# Fitting a minibinder to a DUF2283 protein

The site on this DUF2283 domain-containing protein from Actinomycetes poses a mixed chemical problem. Its strands and loops present acidic side chains, nonpolar patches and exposed backbone close together, so a partner has to cover the greasy parts while compensating polar groups for the water they lose. The binder here is a 90-residue minibinder.

Target sequence: MTAPRVTYDAVADAAYIYLTSEIPPGGVSNTIPVDAAAIGGTVNLDLDARGVLVGIEVLGASAKLDPSLLPEQ

Starting binder: DYSERYSEKVLEKAVNHYIKRAKDESNSPVVRIQKLFSGKEAVRDYLEAQGLDASKKTVNELFLKLIRERIPDLKKLLKKLGGSFKELLQ

Modelled complex:
């Protein structure tokens, strides 16, 4: 069992979780923000034109994700 | 004149990373605009944490200052979508 590829920007505290190996140009055609008190900030669900999830953008990532998921700088 | 009361470098670095993601060619033009505006929330949150004025007008003005030089094609993107830069900052 392998974890998906995750990128992390420590200055912004923002992570991106890829649900496909690569996103082509314009491949994110719709984004659905989940902004609720229960999760303490914004998580963006990125969809392609077919409505398939291709990535998840996590803002405030250090508070939301297990540290083992965040690549080292 | 509040520029000396907060670290523009810290805020600029944080906003710049949101701007880079909003300019990512993986994002469609509509999504680029949606993600660009999430950077305004980072500006607001920073100002609130510093105990400074975080009104909509102040946040918009500071955000515009930070992004203007980094997104020269933003007005072209807004034209394609039938919107204007000013209307999205209102």
């Amino acid at each position: 069992m392998t974890a998906p590829r995750v990128t992390y920007d420590a200055v912004a505290d923002a992570a991106y979780i890829y649900l496909t190996s690569e996103i082509p140009p314009g491949g994110v055609s719709n984004t659905i923000p989940v902004d609720a008190a229960a999760i303490g900030g914004t998580v963006n669900l990125d969809l392609d034109a077919r409505g398939v999830l291709v990535g998840i953008e996590v803002l405030g990532a250090s508070a939301k994700l297990d540290p083992s998921l965040l690549p080292e700088q | 004149d509040y520029s000396e009361r907060y670290s523009e470098k810290v805020l600029e670095k944080a906003v710049n990373h949101y701007i880079k993601r909003a300019k990512d060619e993986s994002n469609s033009p509509v999504v680029r605009i949606q993600k660009l505006f999430s950077g305004k929330e980072a500006v607001r949150d920073y100002l609130e944490a510093q105990g400074l004025d975080a009104s909509k007008k102040t946040v918009n003005e500071l955000f515009l200052k930070l992004i203007r030089e980094r997104i020269p094609d933003l007005k072209k993107l807004l034209k394609k979508l039938g919107g204007s830069f000013k209307e999205l900052l209102q």

All structures and outcomes below are computed rather than measured, and real binding may differ. Edits always refer to the binder.

## The binder's connecting loop and second helix

The first design combines S28T, in the loop between the first two helices, with K35S in helix 2, and it scores far below the start. Binder S28 originally hydrogen-bonds to the backbone of target V28, while binder K35 forms salt bridges with target D46 and E57. The variant has no reliable placement on the target. Removing the positive charge or crowding the loop with a branched side chain could each be responsible.

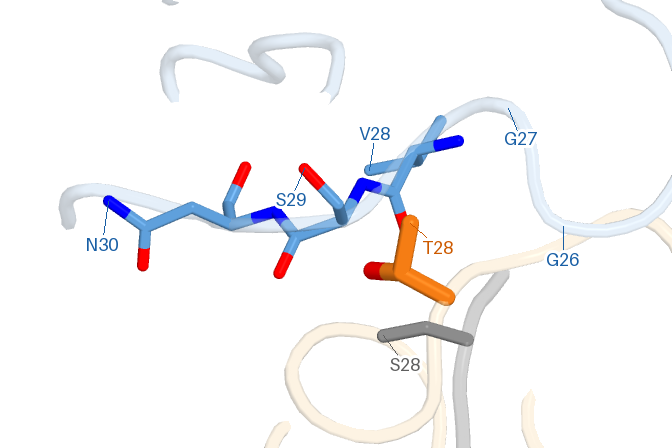
S28T overlaid on the earlier pose beside target G26 to N30, with the old side chain gray, the new one orange and target residues blue. The close-ups each come from a single predicted structure, whose polar contacts are dashed; only those that persist from model to model count as bonds in the text.

V30A, alone in helix 2, gives a predicted gain over the start. Neither valine nor alanine keeps a contact with the target, but other binder residues adjust: H17 meets target L59, R21 pairs with target D46 as K35 lets go of it, and Q34 hydrogen-bonds to the backbone of target T31. The smaller side chain may act indirectly, by changing how the helices settle. This becomes the best design so far.

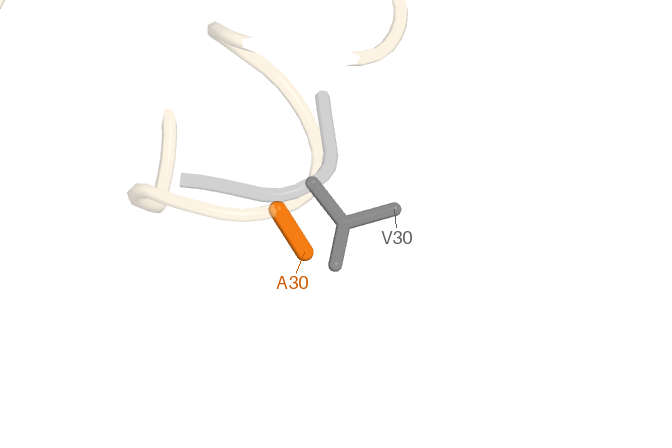
V30A, with no target residue near enough to be drawn.

S26D in the loop, with D45N and Y46Q in helix 2, is far inferior by the score. Binder S26 had rested against target I23 and made backbone hydrogen bonds with target G26, G27 and V28, whereas binder D45 only grazed the target and Y46 had no lasting contact. No dependable complex is predicted after the edits. A carboxylate beside nonpolar I23 is a plausible cost, though the helix edits may contribute.

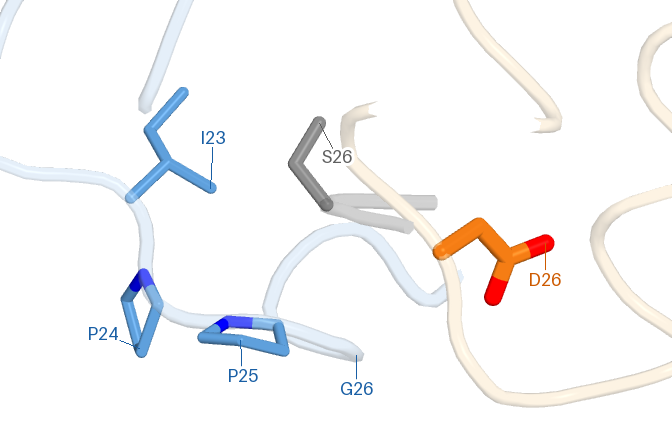
S26D beside target I23, P24, P25 and G26.

S38M in helix 2 scores about level with the best design so far. The serine had no regular partner, while methionine reaches target P33 and N44, and binder K35 now leans on target T31. A long, flexible side chain seems to fit this space, but the added contact brings no clear benefit by itself, and the design is set aside.

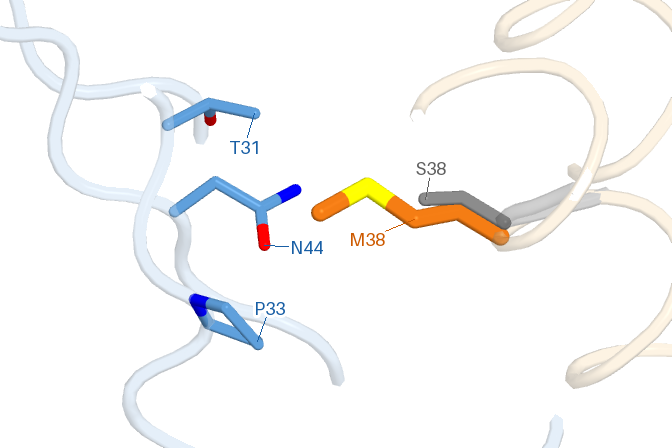
S38M with target T31, P33 and N44.

Pairing S38M with R5W, near the binder's N terminus, is superior by the score. Binder M38 lies against target T31, P33 and N44, binder K35 again meets T31, and binder H17 leaves target A12. Since S38M alone made little difference, the comparison points to R5W, either itself or in concert with the methionine. Neither arginine nor tryptophan holds a target contact here, so the mechanism is unclear. Both edits are carried forward.

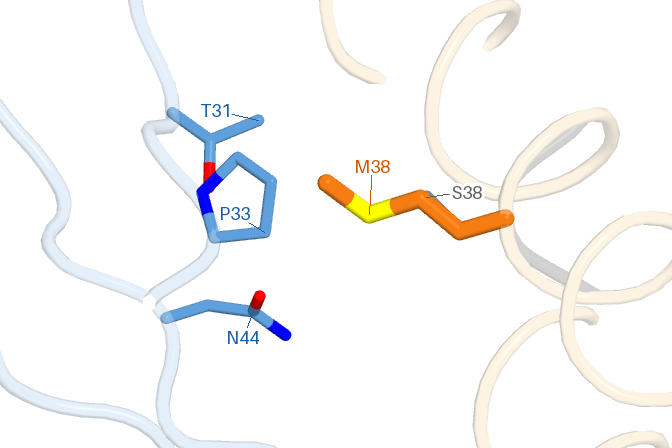
S38M, in the design that also carries R5W, next to target T31, P33 and N44.

## Along the target's strand from V28 to T31

Y18R in helix 1, S26R in the loop and Q34M in helix 2 together bring a large predicted loss. Binder Y18 had hydrogen-bonded to target N44 and covered target L59, but arginine only brushes the surface. Binder R26 retains the backbone bonds and adds contact with the target's own Y18. Binder M34 stays against target T31 without glutamine's hydrogen bond. The lost interactions may outweigh the new ones, although no single edit can be blamed.

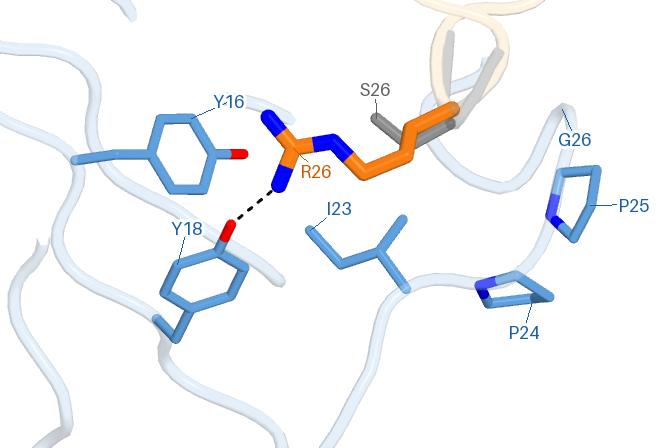
S26R among target Y16, Y18 and I23 to G26.

The design with E25D and K35D falls far below the best design so far. Binder E25 had bonded through its backbone to target G26, and binder K35 had engaged target T31 and formed a salt bridge with target E57. The variant cannot be placed with confidence. E25D conserves charge, whereas K35D points an acid toward target D46 and E57, making repulsion the likelier explanation.

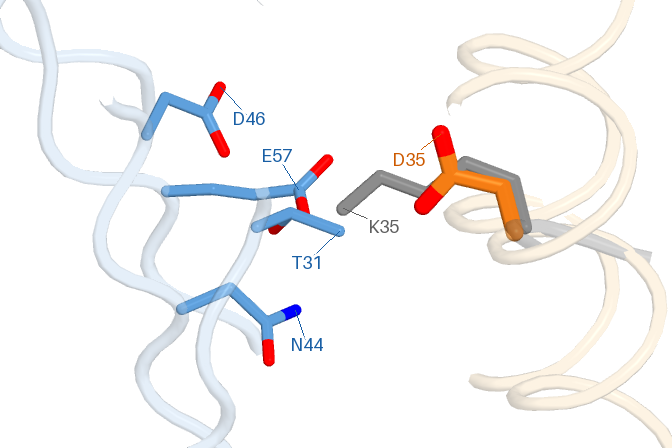
K35D overlaid on the earlier pose, with target T31, N44, D46 and E57.

Q34Y leaves the score essentially unchanged. Tyrosine still sits against target T31 but gives up the hydrogen bond to its backbone. Binder K35 also loses touch with T31, and binder K13 with target A12. Position 34 therefore appears to tolerate a ring, and its hydrogen bond seems dispensable. Glutamine stays.

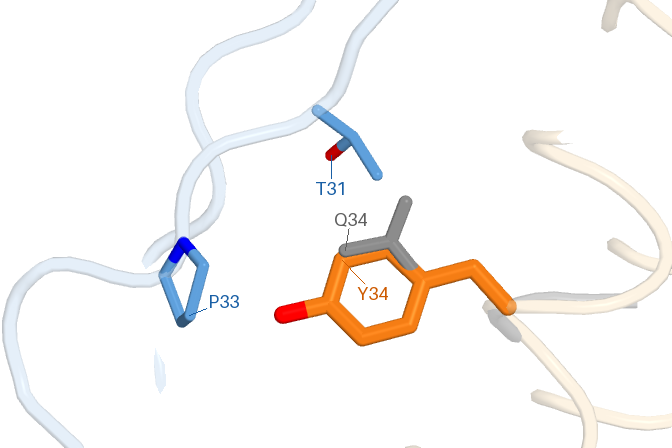
Q34Y next to target T31 and P33.

E25R and S28Y, both in the connecting loop, make a design that is far inferior by the score. The original residues hydrogen-bond to the backbone of target G26 and V28, respectively, and the variant has no trustworthy binding geometry. Tyrosine may be too bulky where the backbones approach so closely, but the charge reversal at binder position 25 is not tested separately.

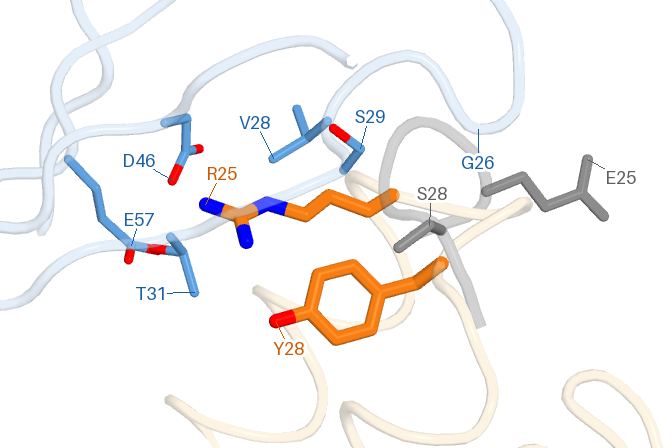
E25R and S28Y overlaid on the earlier pose, with target G26, V28, S29, T31, D46 and E57.

## The binder's N terminus, helices and loop

S3K, in the N-terminal segment, scores below the best design so far. Neither side chain contacts the target consistently, and the only change at the interface is that binder H17 regains target A12. The contacts do not explain this loss, and the edit is dropped.

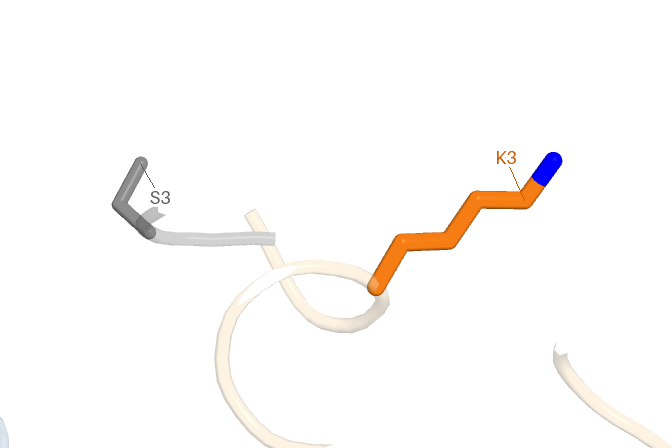
S3K with the old binder overlaid on the new pose and no target residue within drawing range.

Combining R21E in helix 1 with V31A in helix 2 produces a large predicted loss. Binder R21 had lain against target Y16 and formed salt bridges with target D46 and E57, while binder V31 covered the target strand from V28 to T31. The prediction no longer settles on a complex. Glutamate probably repels the acids that arginine paired with, and alanine would fill less of the space along the strand.

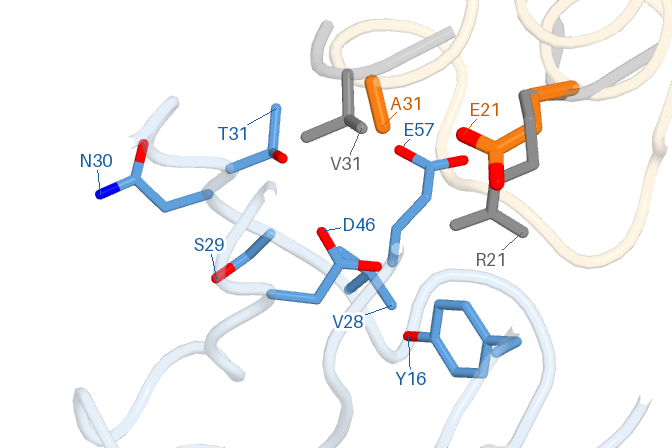
V31A and R21E overlaid on the earlier pose, with target Y16, V28 to T31, D46 and E57.

S3N together with the loop edits E25P, S26T and N27L scores above the best design so far. Binder P25 preserves the backbone bond to target G26. Binder T26 loses its own bond to G26 but keeps its contacts with target I23, G27 and V28. Binder L27 settles against target V28, which asparagine hardly reached, and binder K35 recovers its salt bridge with target D46. Proline may stiffen the loop while leucine adds nonpolar contact, though their contributions cannot be separated from the others. All four edits are kept.

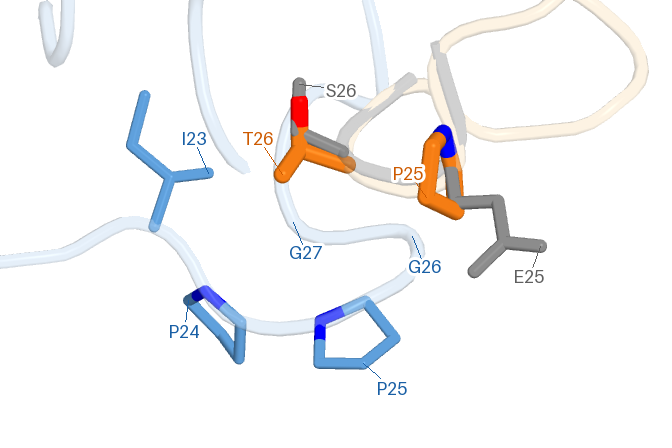
S26T and E25P beside the target loop from I23 to G27.

With L27M, S28D and Q34F, the design is far inferior by the score. Binder M27 and F34 still meet target V28 and T31, respectively, although the hydrogen bond to T31 disappears. Binder D28 keeps the backbone pairing with V28 but lacks serine's additional hydrogen bond, and binder Y46 leaves target I39. Because tyrosine was tolerated at position 34, S28D is the stronger suspect: a carboxylate cannot replace a hydroxyl as a hydrogen-bond donor.

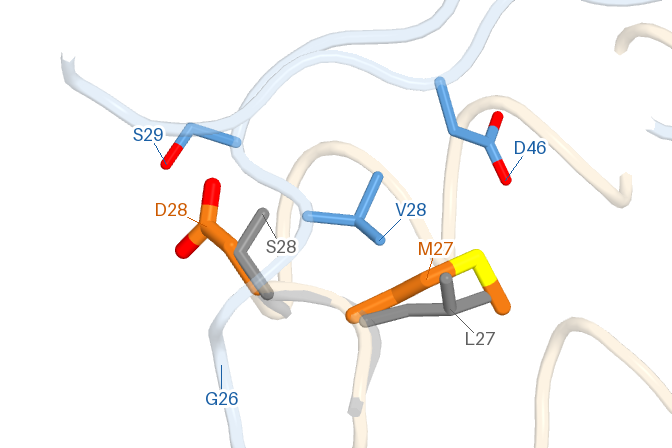
S28D and L27M with target G26, V28, S29 and D46.

## The target's sheet around E57 and L59, and its rim

A14Q and Y18V in helix 1, plus Y46P in helix 2, give a large predicted loss. Binder position 14 remains marginal to the interface. Binder V18 loses the tyrosine's contacts with target N44 and L59, and binder P46 no longer reaches target I39. Valine is probably too short to stand in for the ring, and proline may also distort its helix.

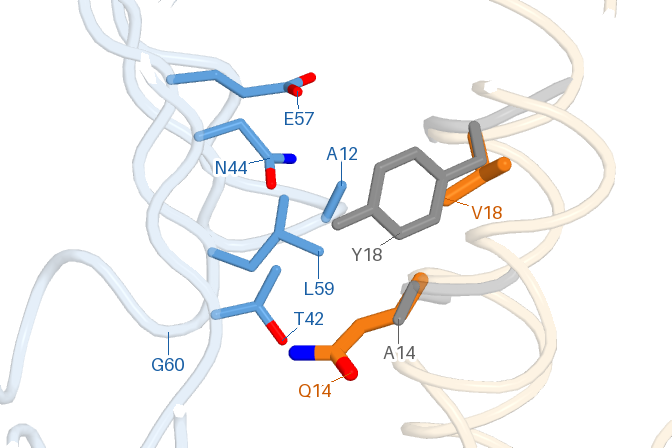
Y18V and A14Q near target A12, T42, N44, E57, L59 and G60.

The combination of Y18W, P25T, S28L and K35Y scores far below the best design so far. No convincing pose emerges, so only the old contacts offer clues. The edits remove the binder hydroxyls directed at target N44 and V28, the proline beside target G26, and the charge paired with target D46 and E57. Any of these could matter, and the result agrees with earlier losses involving binder positions 18, 28 and 35.

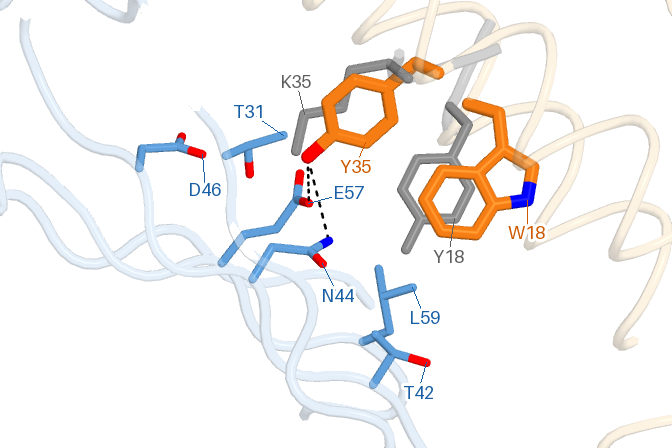
K35Y and Y18W overlaid on the earlier pose, with target T31, T42, N44, D46, E57 and L59.

K20R and R21M in helix 1, with V31A and D45S in helix 2, are far inferior by the score. Binder R20 maintains the salt bridge to target D9, and binder S45 gives up only a glancing contact with target A36. Binder M21, however, loses target Y16 and the salt bridges to target D46 and E57, while binder A31 retains only V28 of the target strand. Binder Q34 gains a hydrogen bond to target N30. The missing charge and thinner packing are the likely costs.

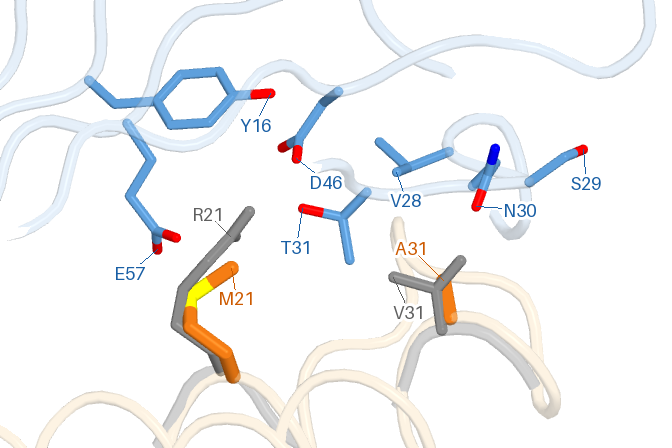
V31A and R21M facing target Y16, V28 to T31, D46 and E57.

D1S at the N terminus, with E41Q and L47K in helix 2, yields a predicted gain. None of these positions has a persistent target contact before or after. Elsewhere, binder Y2 gains target G40 and binder Y46 loses target I39. Each edit shifts the binder's charge in the positive direction, which may suit an acidic target, and binder E41 did lie near target D35 in the starting complex. That explanation is tentative, but all three edits are retained.

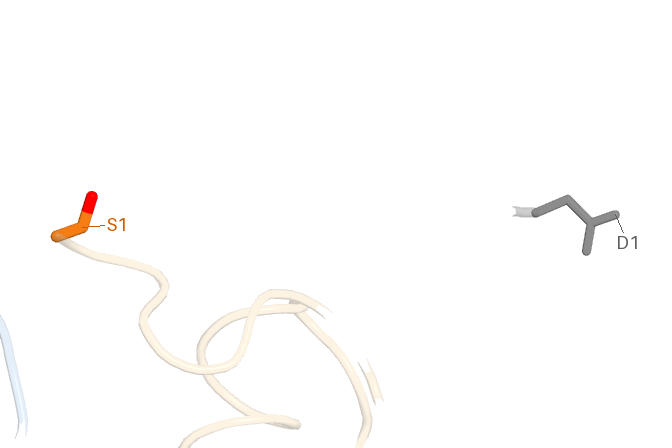
D1S with the old binder overlaid on the new pose and no target residue close enough to show.

## The whole interface

This last design is the best overall and scores far above the start, with a confidently predicted interface. It carries D1S, S3N, R5W, E25P, S26T, N27L, V30A, S38M, E41Q and L47K.

Final binder: SYNEWYSEKVLEKAVNHYIKRAKDPTLSPAVRIQKLFMGKQAVRDYKEAQGLDASKKTVNELFLKLIRERIPDLKKLLKKLGGSFKELLQ

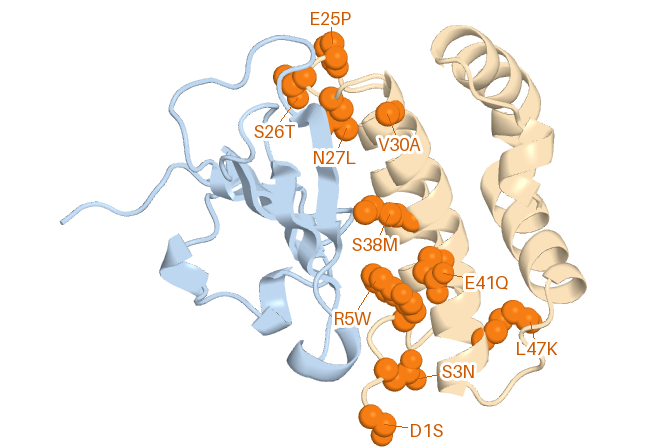
The final complex, with the target pale blue, the binder pale orange and side chains that differ from the start as orange spheres.

The predictions favor long, positive side chains at binder positions 21 and 35, where arginine and lysine meet target D46 and E57. They also favor a loop that pairs with the target backbone from G26 to V28. Binder P25, T26 and L27 work as a set there, followed by the small, hydrogen-bonding S28. Binder V31 supplies nonpolar bulk along the adjoining strand, and binder Y18 offers both a ring for target L59 and a hydroxyl for target N44.

Around this core, binder H17 contacts target A12, A14, E57 and L59, binder K20 pairs with target D9, and binder M38 covers target T31, P33 and N44. Binder position 34 accepts glutamine or tyrosine. In the final model the N terminus also takes part, with binder Y2 against target A36, G40 and G41, binder E4 engaging target T42 and K64, and binder W5 on target L59.

The predictions disfavor designs that neutralize or reverse the charge at binder position 21 or 35, replace S28 or Y18, shrink V31, or put a charge at position 26. All of those changes came alongside other edits, so each warning is an inference. What the predictions favor is keeping the central charge pairs and backbone bonds while refining the residues around them.